Engineer: The target is the DUF4256 domain-containing protein from Facklamia hominis, with this sequence: MKVLAGETWPFAGLILLDCYQKAPKERESLCYDQTARLGRKKFPPVSSVLEELAHLGSDLLTPDQYLAIQALLPLDEKGSSWLLTPPAIRELGGALFGDYRYQTSFIYHNGTESYYKERGFRTYLLLTDWPKP

The starting nanobody, numbered sequentially like the target, is: QVQLQESGGGLVQAGGSLRLTCALSERIPSNYVLGWFRQPPGKEREFVASLFLGYGITHYTDSVKGRFTISRDNAENTLYLQMNSLKTEDTAVYYCAAFSRGTDPDEEDLDYWGQGTQVTVSS

Predicted structure:
Amino acid sequence: MKVLAGETWPFAGLILLDCYQKAPKERESLCYDQTARLGRKKFPPVSSVLEELAHLGSDLLTPDQYLAIQALLPLDEKGSSWLLTPPAIRELGGALFGDYRYQTSFIYHNGTESYYKERGFRTYLLLTDWPKP
Amino acid sequence: QVQLQESGGGLVQAGGSLRLTCALSERIPSNYVLGWFRQPPGKEREFVASLFLGYGITHYTDSVKGRFTISRDNAENTLYLQMNSLKTEDTAVYYCAAFSRGTDPDEEDLDYWGQGTQVTVSS
Repeated sequence: MKVLAGETWPFAGLILLDCYQKAPKERESLCYDQTARLGRKKFPPVSSVLEELAHLGSDLLTPDQYLAIQALLPLDEKGSSWLLTPPAIRELGGALFGDYRYQTSFIYHNGTESYYKERGFRTYLLLTDWPKP
Repeated sequence: QVQLQESGGGLVQAGGSLRLTCALSERIPSNYVLGWFRQPPGKEREFVASLFLGYGITHYTDSVKGRFTISRDNAENTLYLQMNSLKTEDTAVYYCAAFSRGTDPDEEDLDYWGQGTQVTVSS
């Protein structure tokens, strides 16, 4: 976990972020949501991202938030992270994820049922009591 | 296997324009990312621009913002890089790329690259 801030910043202040280089076991090999998980016949995952977030009481990074963090601290140089997906894309059966390759960030989509063993998710905590740098 | 072939490079005076073309050997699924990279003389390959096909999101390195435009022709299965207001520091070999990411635990991530086309900007 690291405390982060930036000049142009899509958060209300300082954040404490999950900065793992390799996703913990409980956060990887998950598809996006429960409906997609229960519908898989091949390689069914044991959980989904949204189910785990419900237990944690937290939200995913948006694509804009993810990109802003990557400009300060490269994440996912070997893995990738699921991102908060706009409803319009979710309604089409898709979900967003990102990675960091070739010294830059990329945003992709796959079906909500997809997953990859090195794809996890990241959460953050807004630190409203801390002074801005 | 996706094959990519760049064309449109050449010699141009500073302030001029070039349009690079990348022909793709087959129709690319919408969940791919397409991009342009460049390798200046004596330097490492660096990112220039990317296009996320599914939602039309573009991203550019700071040094080319407002001067370069990445685009795609769906009918021609072709990726473009329009380069305007060229500077001598834009001199490089330009590569197009297509990135596929796995959907199942046993799939591989695949990065496809072209062979490159030389762009030389003279003062």

Analyst: All structures and outcomes here are computed, not measured in an experiment.

Engineer: What does G102→L in the binder's CDR3 do?

Analyst: It brings a large predicted loss. The glycine's backbone hydrogen-bonds to target N110 and R119, whereas with leucine the binder has no reliable docked position. The loop may need glycine's small size or backbone freedom here. The starting design remains the current lead.

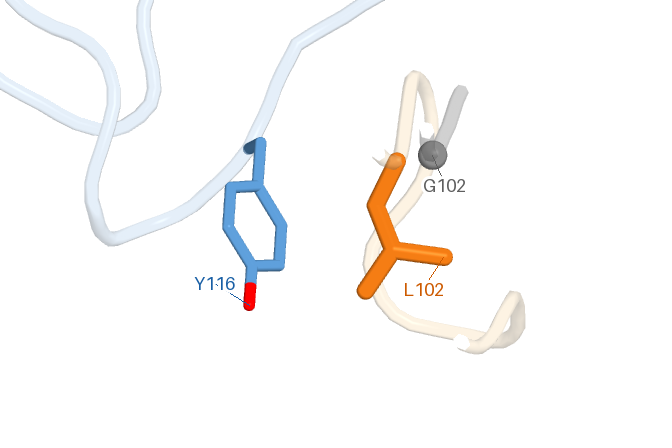
G102→L near target Y116, with the old side chain in gray, the new one in orange and target residues in blue. Each close-up shows one of several predicted models, with close polar atoms joined by dashes; a bond that most other predictions lack is treated as absent in the text.

Engineer: How about S50→W in CDR2 with L110→E in CDR3?

Analyst: That is a predicted gain, and the mutant becomes the current lead. Serine packs only against target F106. Tryptophan spreads across the strand residues S105, F106 and I107 and hydrogen-bonds to the S105 backbone, although binder F47 loses target F106 and binder Y55 loses target H109. Position 110 has no lasting contact either way, so the broad indole ring is the likelier cause, but it is not isolated.

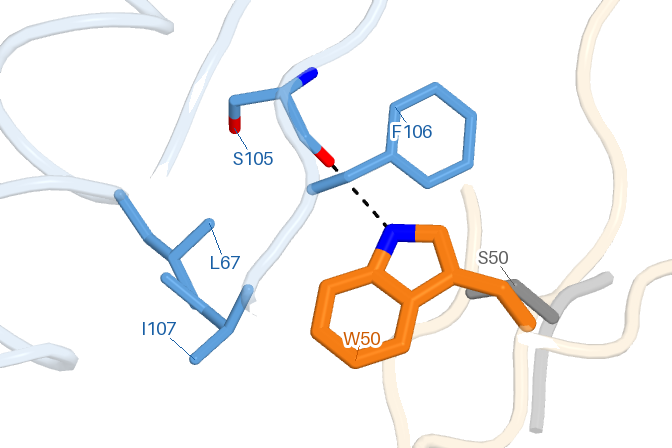
S50→W with target L67, S105, F106 and I107.

Engineer: With those carried forward, what about G102→A, T103→V and D111→L in CDR3?

Analyst: The predicted loss is large, and no dependable binding pose emerges. In the current lead, G102 grazes target N110 and R119, T103 rests on target N110 and S114 and pairs backbones with Y115, and D111 packs on and hydrogen-bonds to target Y102. Replacing the glycine is again a suspect, though any of the three could contribute.

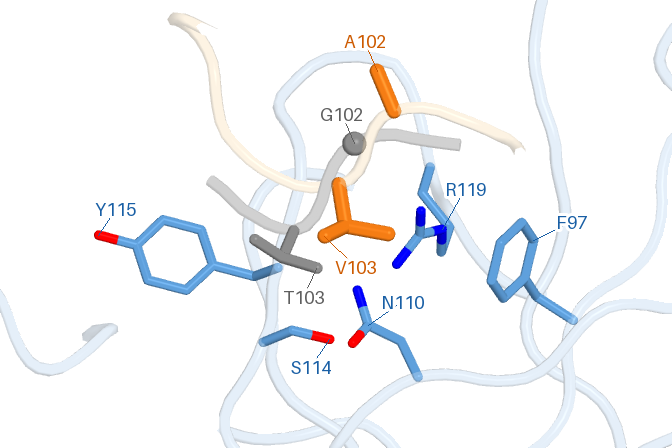
T103→V and G102→A with target F97, N110, S114, Y115 and R119.

Engineer: And D109→N with D111→S, also in CDR3?

Analyst: Together they give a predicted loss. N109 sits closer against target Y116 than the aspartate does, but S111 only brushes target Y102, giving up D111's packing and hydrogen bond. Serine is probably too short to hold that tyrosine. Binder H59 also leaves target L67, so the cause may be shared.

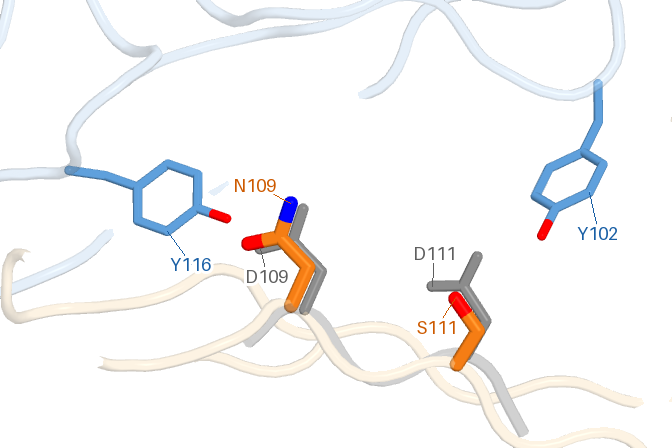
D111→S and D109→N with target Y102 and Y116.

Engineer: What happens with F52→L in CDR2?

Analyst: A predicted gain makes this the current lead. Leucine keeps phenylalanine's packing on target Y108 and H109 and trades L96 for I107. Target H109 also picks up hydrogen bonds from the backbones of binder S30 and L53, plus packing from binder Y55. The smaller hydrophobic side chain seems to let the surrounding loops settle against that strand.

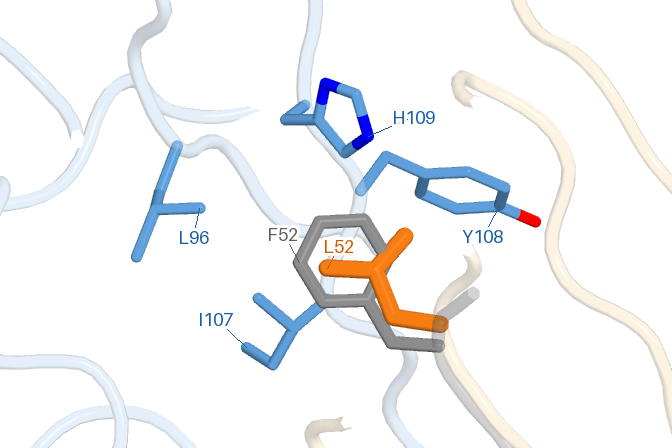
F52→L with target L96, I107, Y108 and H109.

Engineer: Building on L52, what does its neighbor L53→V do?

Analyst: The prediction is essentially unchanged. L53's backbone hydrogen bond to target H109 disappears, and valine makes no consistent contact, so that bond looks dispensable. L53 stays.

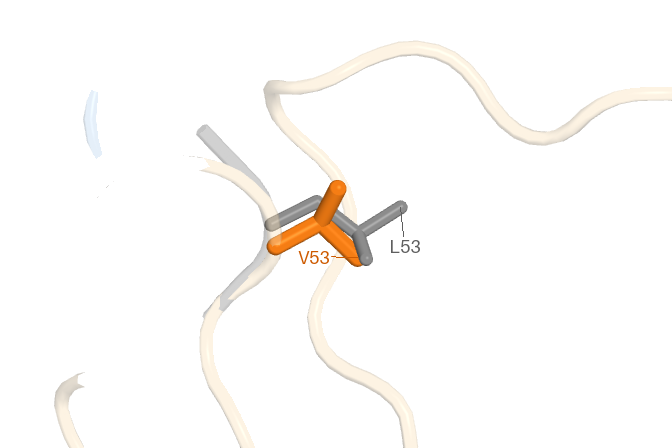
L53→V, with no target residue near enough to draw.

Engineer: And G54→R, further along CDR2?

Analyst: Neither a gain nor a loss is predicted. Arginine packs on target H109, which glycine hardly reaches, and binder Y55 gains target L96. The backbone bond from binder L53 to H109 goes, however, and the changes may cancel. The current lead keeps its glycine.

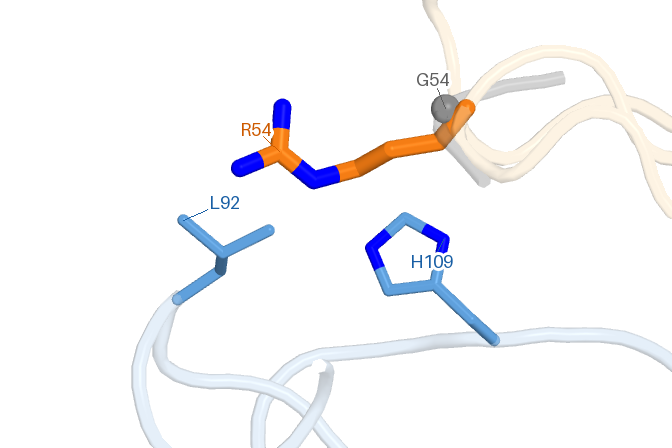
G54→R with target L92 and H109.

Engineer: What about T103→G with D109→F in CDR3?

Analyst: They come out level with the current lead. Glycine gives up threonine's contacts with target N110, S114 and Y115, and just grazes Y116. F109 packs on target R101 instead of brushing Y116, and binder D111 forms a salt bridge with that arginine. Binder N31 and F99 lose contacts too, so this looks like an even trade.

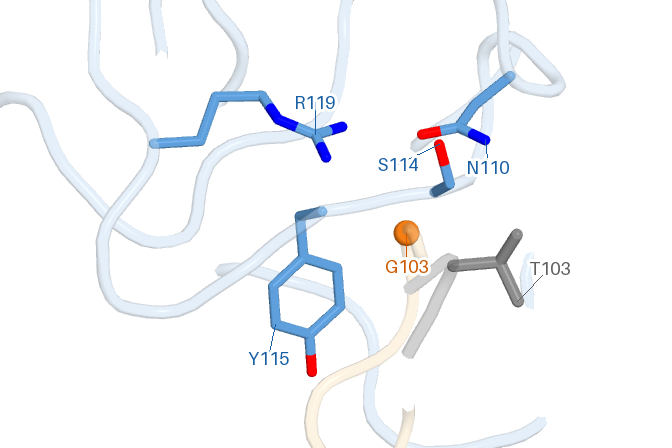
T103→G with target N110, S114, Y115 and R119.

Engineer: How does L52→Y in CDR2 fare?

Analyst: It is a predicted loss. Tyrosine keeps the packing on target I107 and Y108 and hydrogen-bonds to H109, but binder S30 and N31 come away from H109, and N31 from target N110. Both phenylalanine and tyrosine trail leucine, which suggests an aromatic ring is too bulky here, even one offering hydrogen bonds.

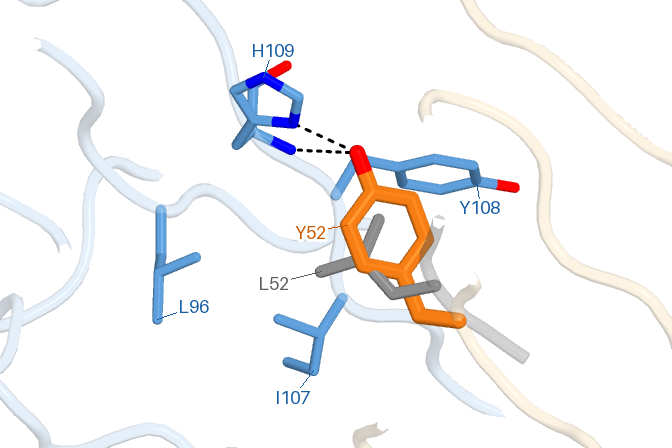
L52→Y with target L96, I107, Y108 and H109.

Engineer: What does D106→G do in CDR3?

Analyst: It makes no real predicted difference. The aspartate's salt bridge with target K42 vanishes, and glycine contacts nothing steadily. Binder N31 also loses target H109 and N110, and binder G102 loses N110. The contacts don't explain why this costs so little.

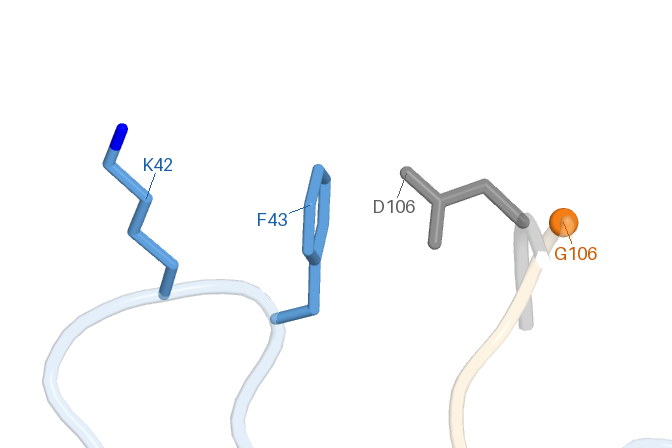
D106→G with target K42 and F43.

Engineer: Suppose we combine N31→D in CDR1, L53→F in CDR2 and F99→S in CDR3?

Analyst: A large predicted loss follows. D31 still packs on target H109 but lacks the hydrogen bond to N110, and F53 only skims H109, without the backbone bond. F99 lies against target Y102, F106 and Y108, while serine scarcely reaches even Y108. Both hydrogen bonds go cheaply in other mutants, so uncovering this aromatic patch is the likeliest cause, though not an isolated one.

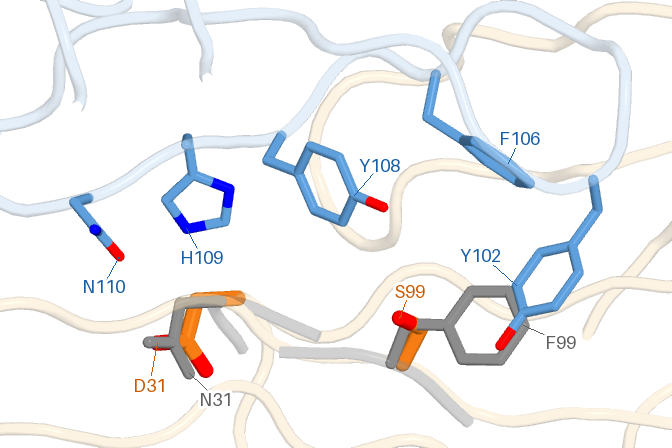
N31→D and F99→S with target Y102, F106, Y108, H109 and N110.

Engineer: And E108→M in CDR3?

Analyst: The predicted result holds steady. Neither side chain keeps contact with the target, which probably explains why swapping a charge for a hydrophobic group matters so little.

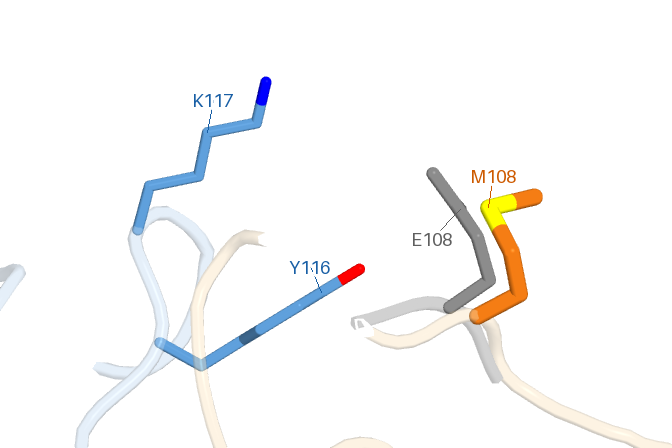
E108→M with target Y116 and K117.

Engineer: What about R101→Q with E107→R in the same loop?

Analyst: The pair is predicted to be neutral. Glutamine preserves the packing on target F97 and Y108 but drops the salt bridge with D99 and the hydrogen bonds to Y108 and N110. It also removes a positive charge beside the target's own R101, which now engages binder S100 and D111, perhaps compensating. R107 loses glutamate's faint touch on target Y116.

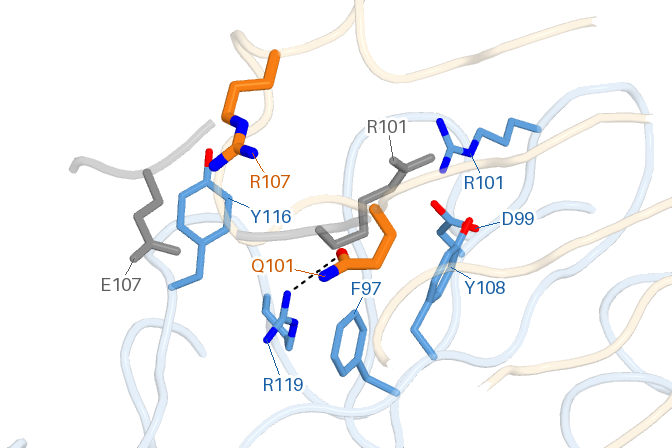
R101→Q and E107→R with target F97, D99, R101, Y108, Y116 and R119.

Engineer: How does G54→R in CDR2 do alongside S100→F and P105→D in CDR3?

Analyst: This mutant gives a predicted gain and becomes the current lead. R54 again packs on target H109, and position 100 has no stable contact before or after. D105 exchanges proline's packing on target F43 and Y115 for a salt bridge with R40, while binder D104 now packs on Y115. An acid suits that arginine, and R54 alone is neutral, so the CDR3 mutations probably contribute, but neither can be singled out.

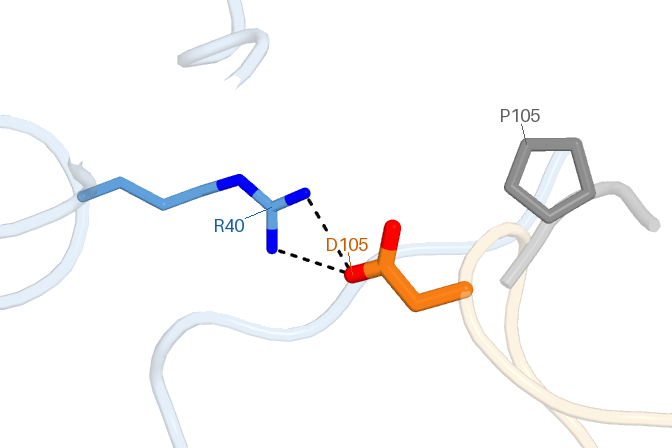
P105→D with target R40, with the old binder laid onto the new pose.

Engineer: Keeping all three, what about W50→T in CDR2 with D105→V and D111→Y in CDR3?

Analyst: The result is a large predicted loss. Threonine loses tryptophan's whole hold on target S105, F106 and I107, and valine cannot form the salt bridge with R40. Y111 packs on target Y102, F106 and Y108, and hydrogen-bonds to Y108 instead of Y102. The binder shifts, pulling its S30 and N31 off target H109 and its V33 off F106. Both the missing tryptophan and the added bulk at 111 could be responsible.

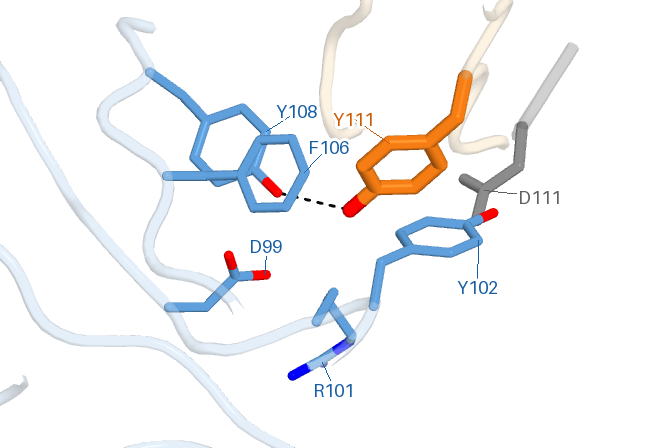
D111→Y with target D99, R101, Y102, F106 and Y108.

Engineer: And N31→V in CDR1 with D104→E and D105→Q in CDR3?

Analyst: No clear change is predicted. V31 loses the hydrogen bond to target N110 and hardly meets H109. E104 only brushes target Y115 and Y116, without D104's hydrogen bonds to the Y115 and K117 backbones. Q105 packs on Y115 instead of pairing with target R40. The contacts don't account for this tolerance, but the salt bridge appears nonessential.

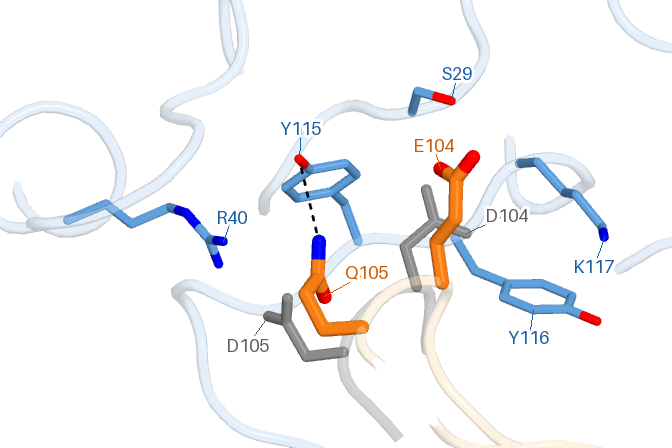
D104→E and D105→Q with target S29, R40, Y115, Y116 and K117.

Engineer: What does Y32→F do in CDR1?

Analyst: The prediction stays flat. Neither ring makes sustained contact with the target, so the hydroxyl seems to offer the interface little. Y32 stays.

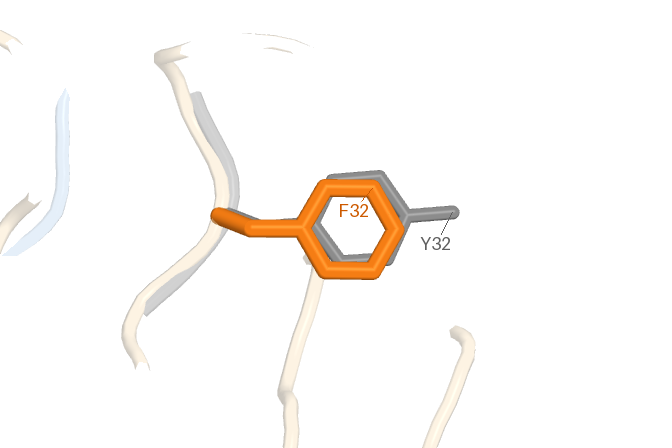
Y32→F, with no target residue close enough to show.

Engineer: Which design is best overall?

Analyst: The current lead, which carries S50→W, F52→L, G54→R, S100→F, P105→D and L110→E. It shows a large predicted gain over the start, with a confidently modelled interface. Its sequence is: QVQLQESGGGLVQAGGSLRLTCALSERIPSNYVLGWFRQPPGKEREFVAWLLLRYGITHYTDSVKGRFTISRDNAENTLYLQMNSLKTEDTAVYYCAAFFRGTDDDEEDEDYWGQGTQVTVSS

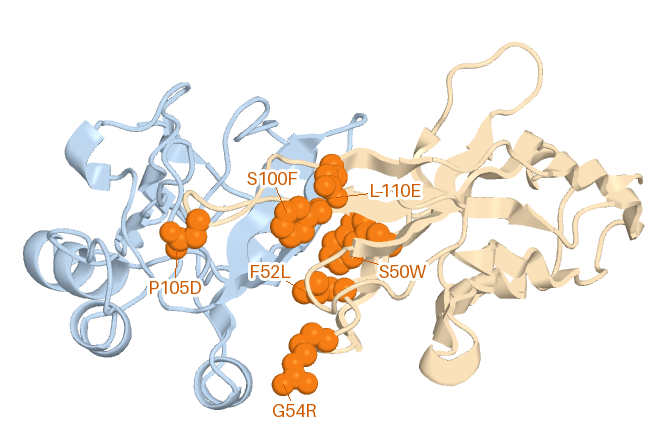
The whole final complex, with the target in pale blue, the binder in pale orange and side chains that differ from the start as orange spheres.

Engineer: So what does this target want from a binder?

Analyst: The predictions favor hydrophobic cover over target Y102 and the strand from S105 to H109. That means a broad tryptophan at binder position 50, leucine at 52 and phenylalanine at 99, supported by V33 and the framework's F37 and W113. They also favor glycine at binder 102, whose backbone meets target R119, and aspartate at 111 to hydrogen-bond with target Y102. The evidence for 50, 99 and 111 comes only from combined mutations.

The polar contacts look more negotiable. Salt bridges to target R40, K42 and D99 can each go without a predicted loss, at least in these mutants, and binder positions 32, 53 and 108 tolerate the replacements tried. The predictions argue against a side chain at binder 102, an aromatic ring at 52, and small residues at 50 or 99 that leave the target's aromatic patch uncovered.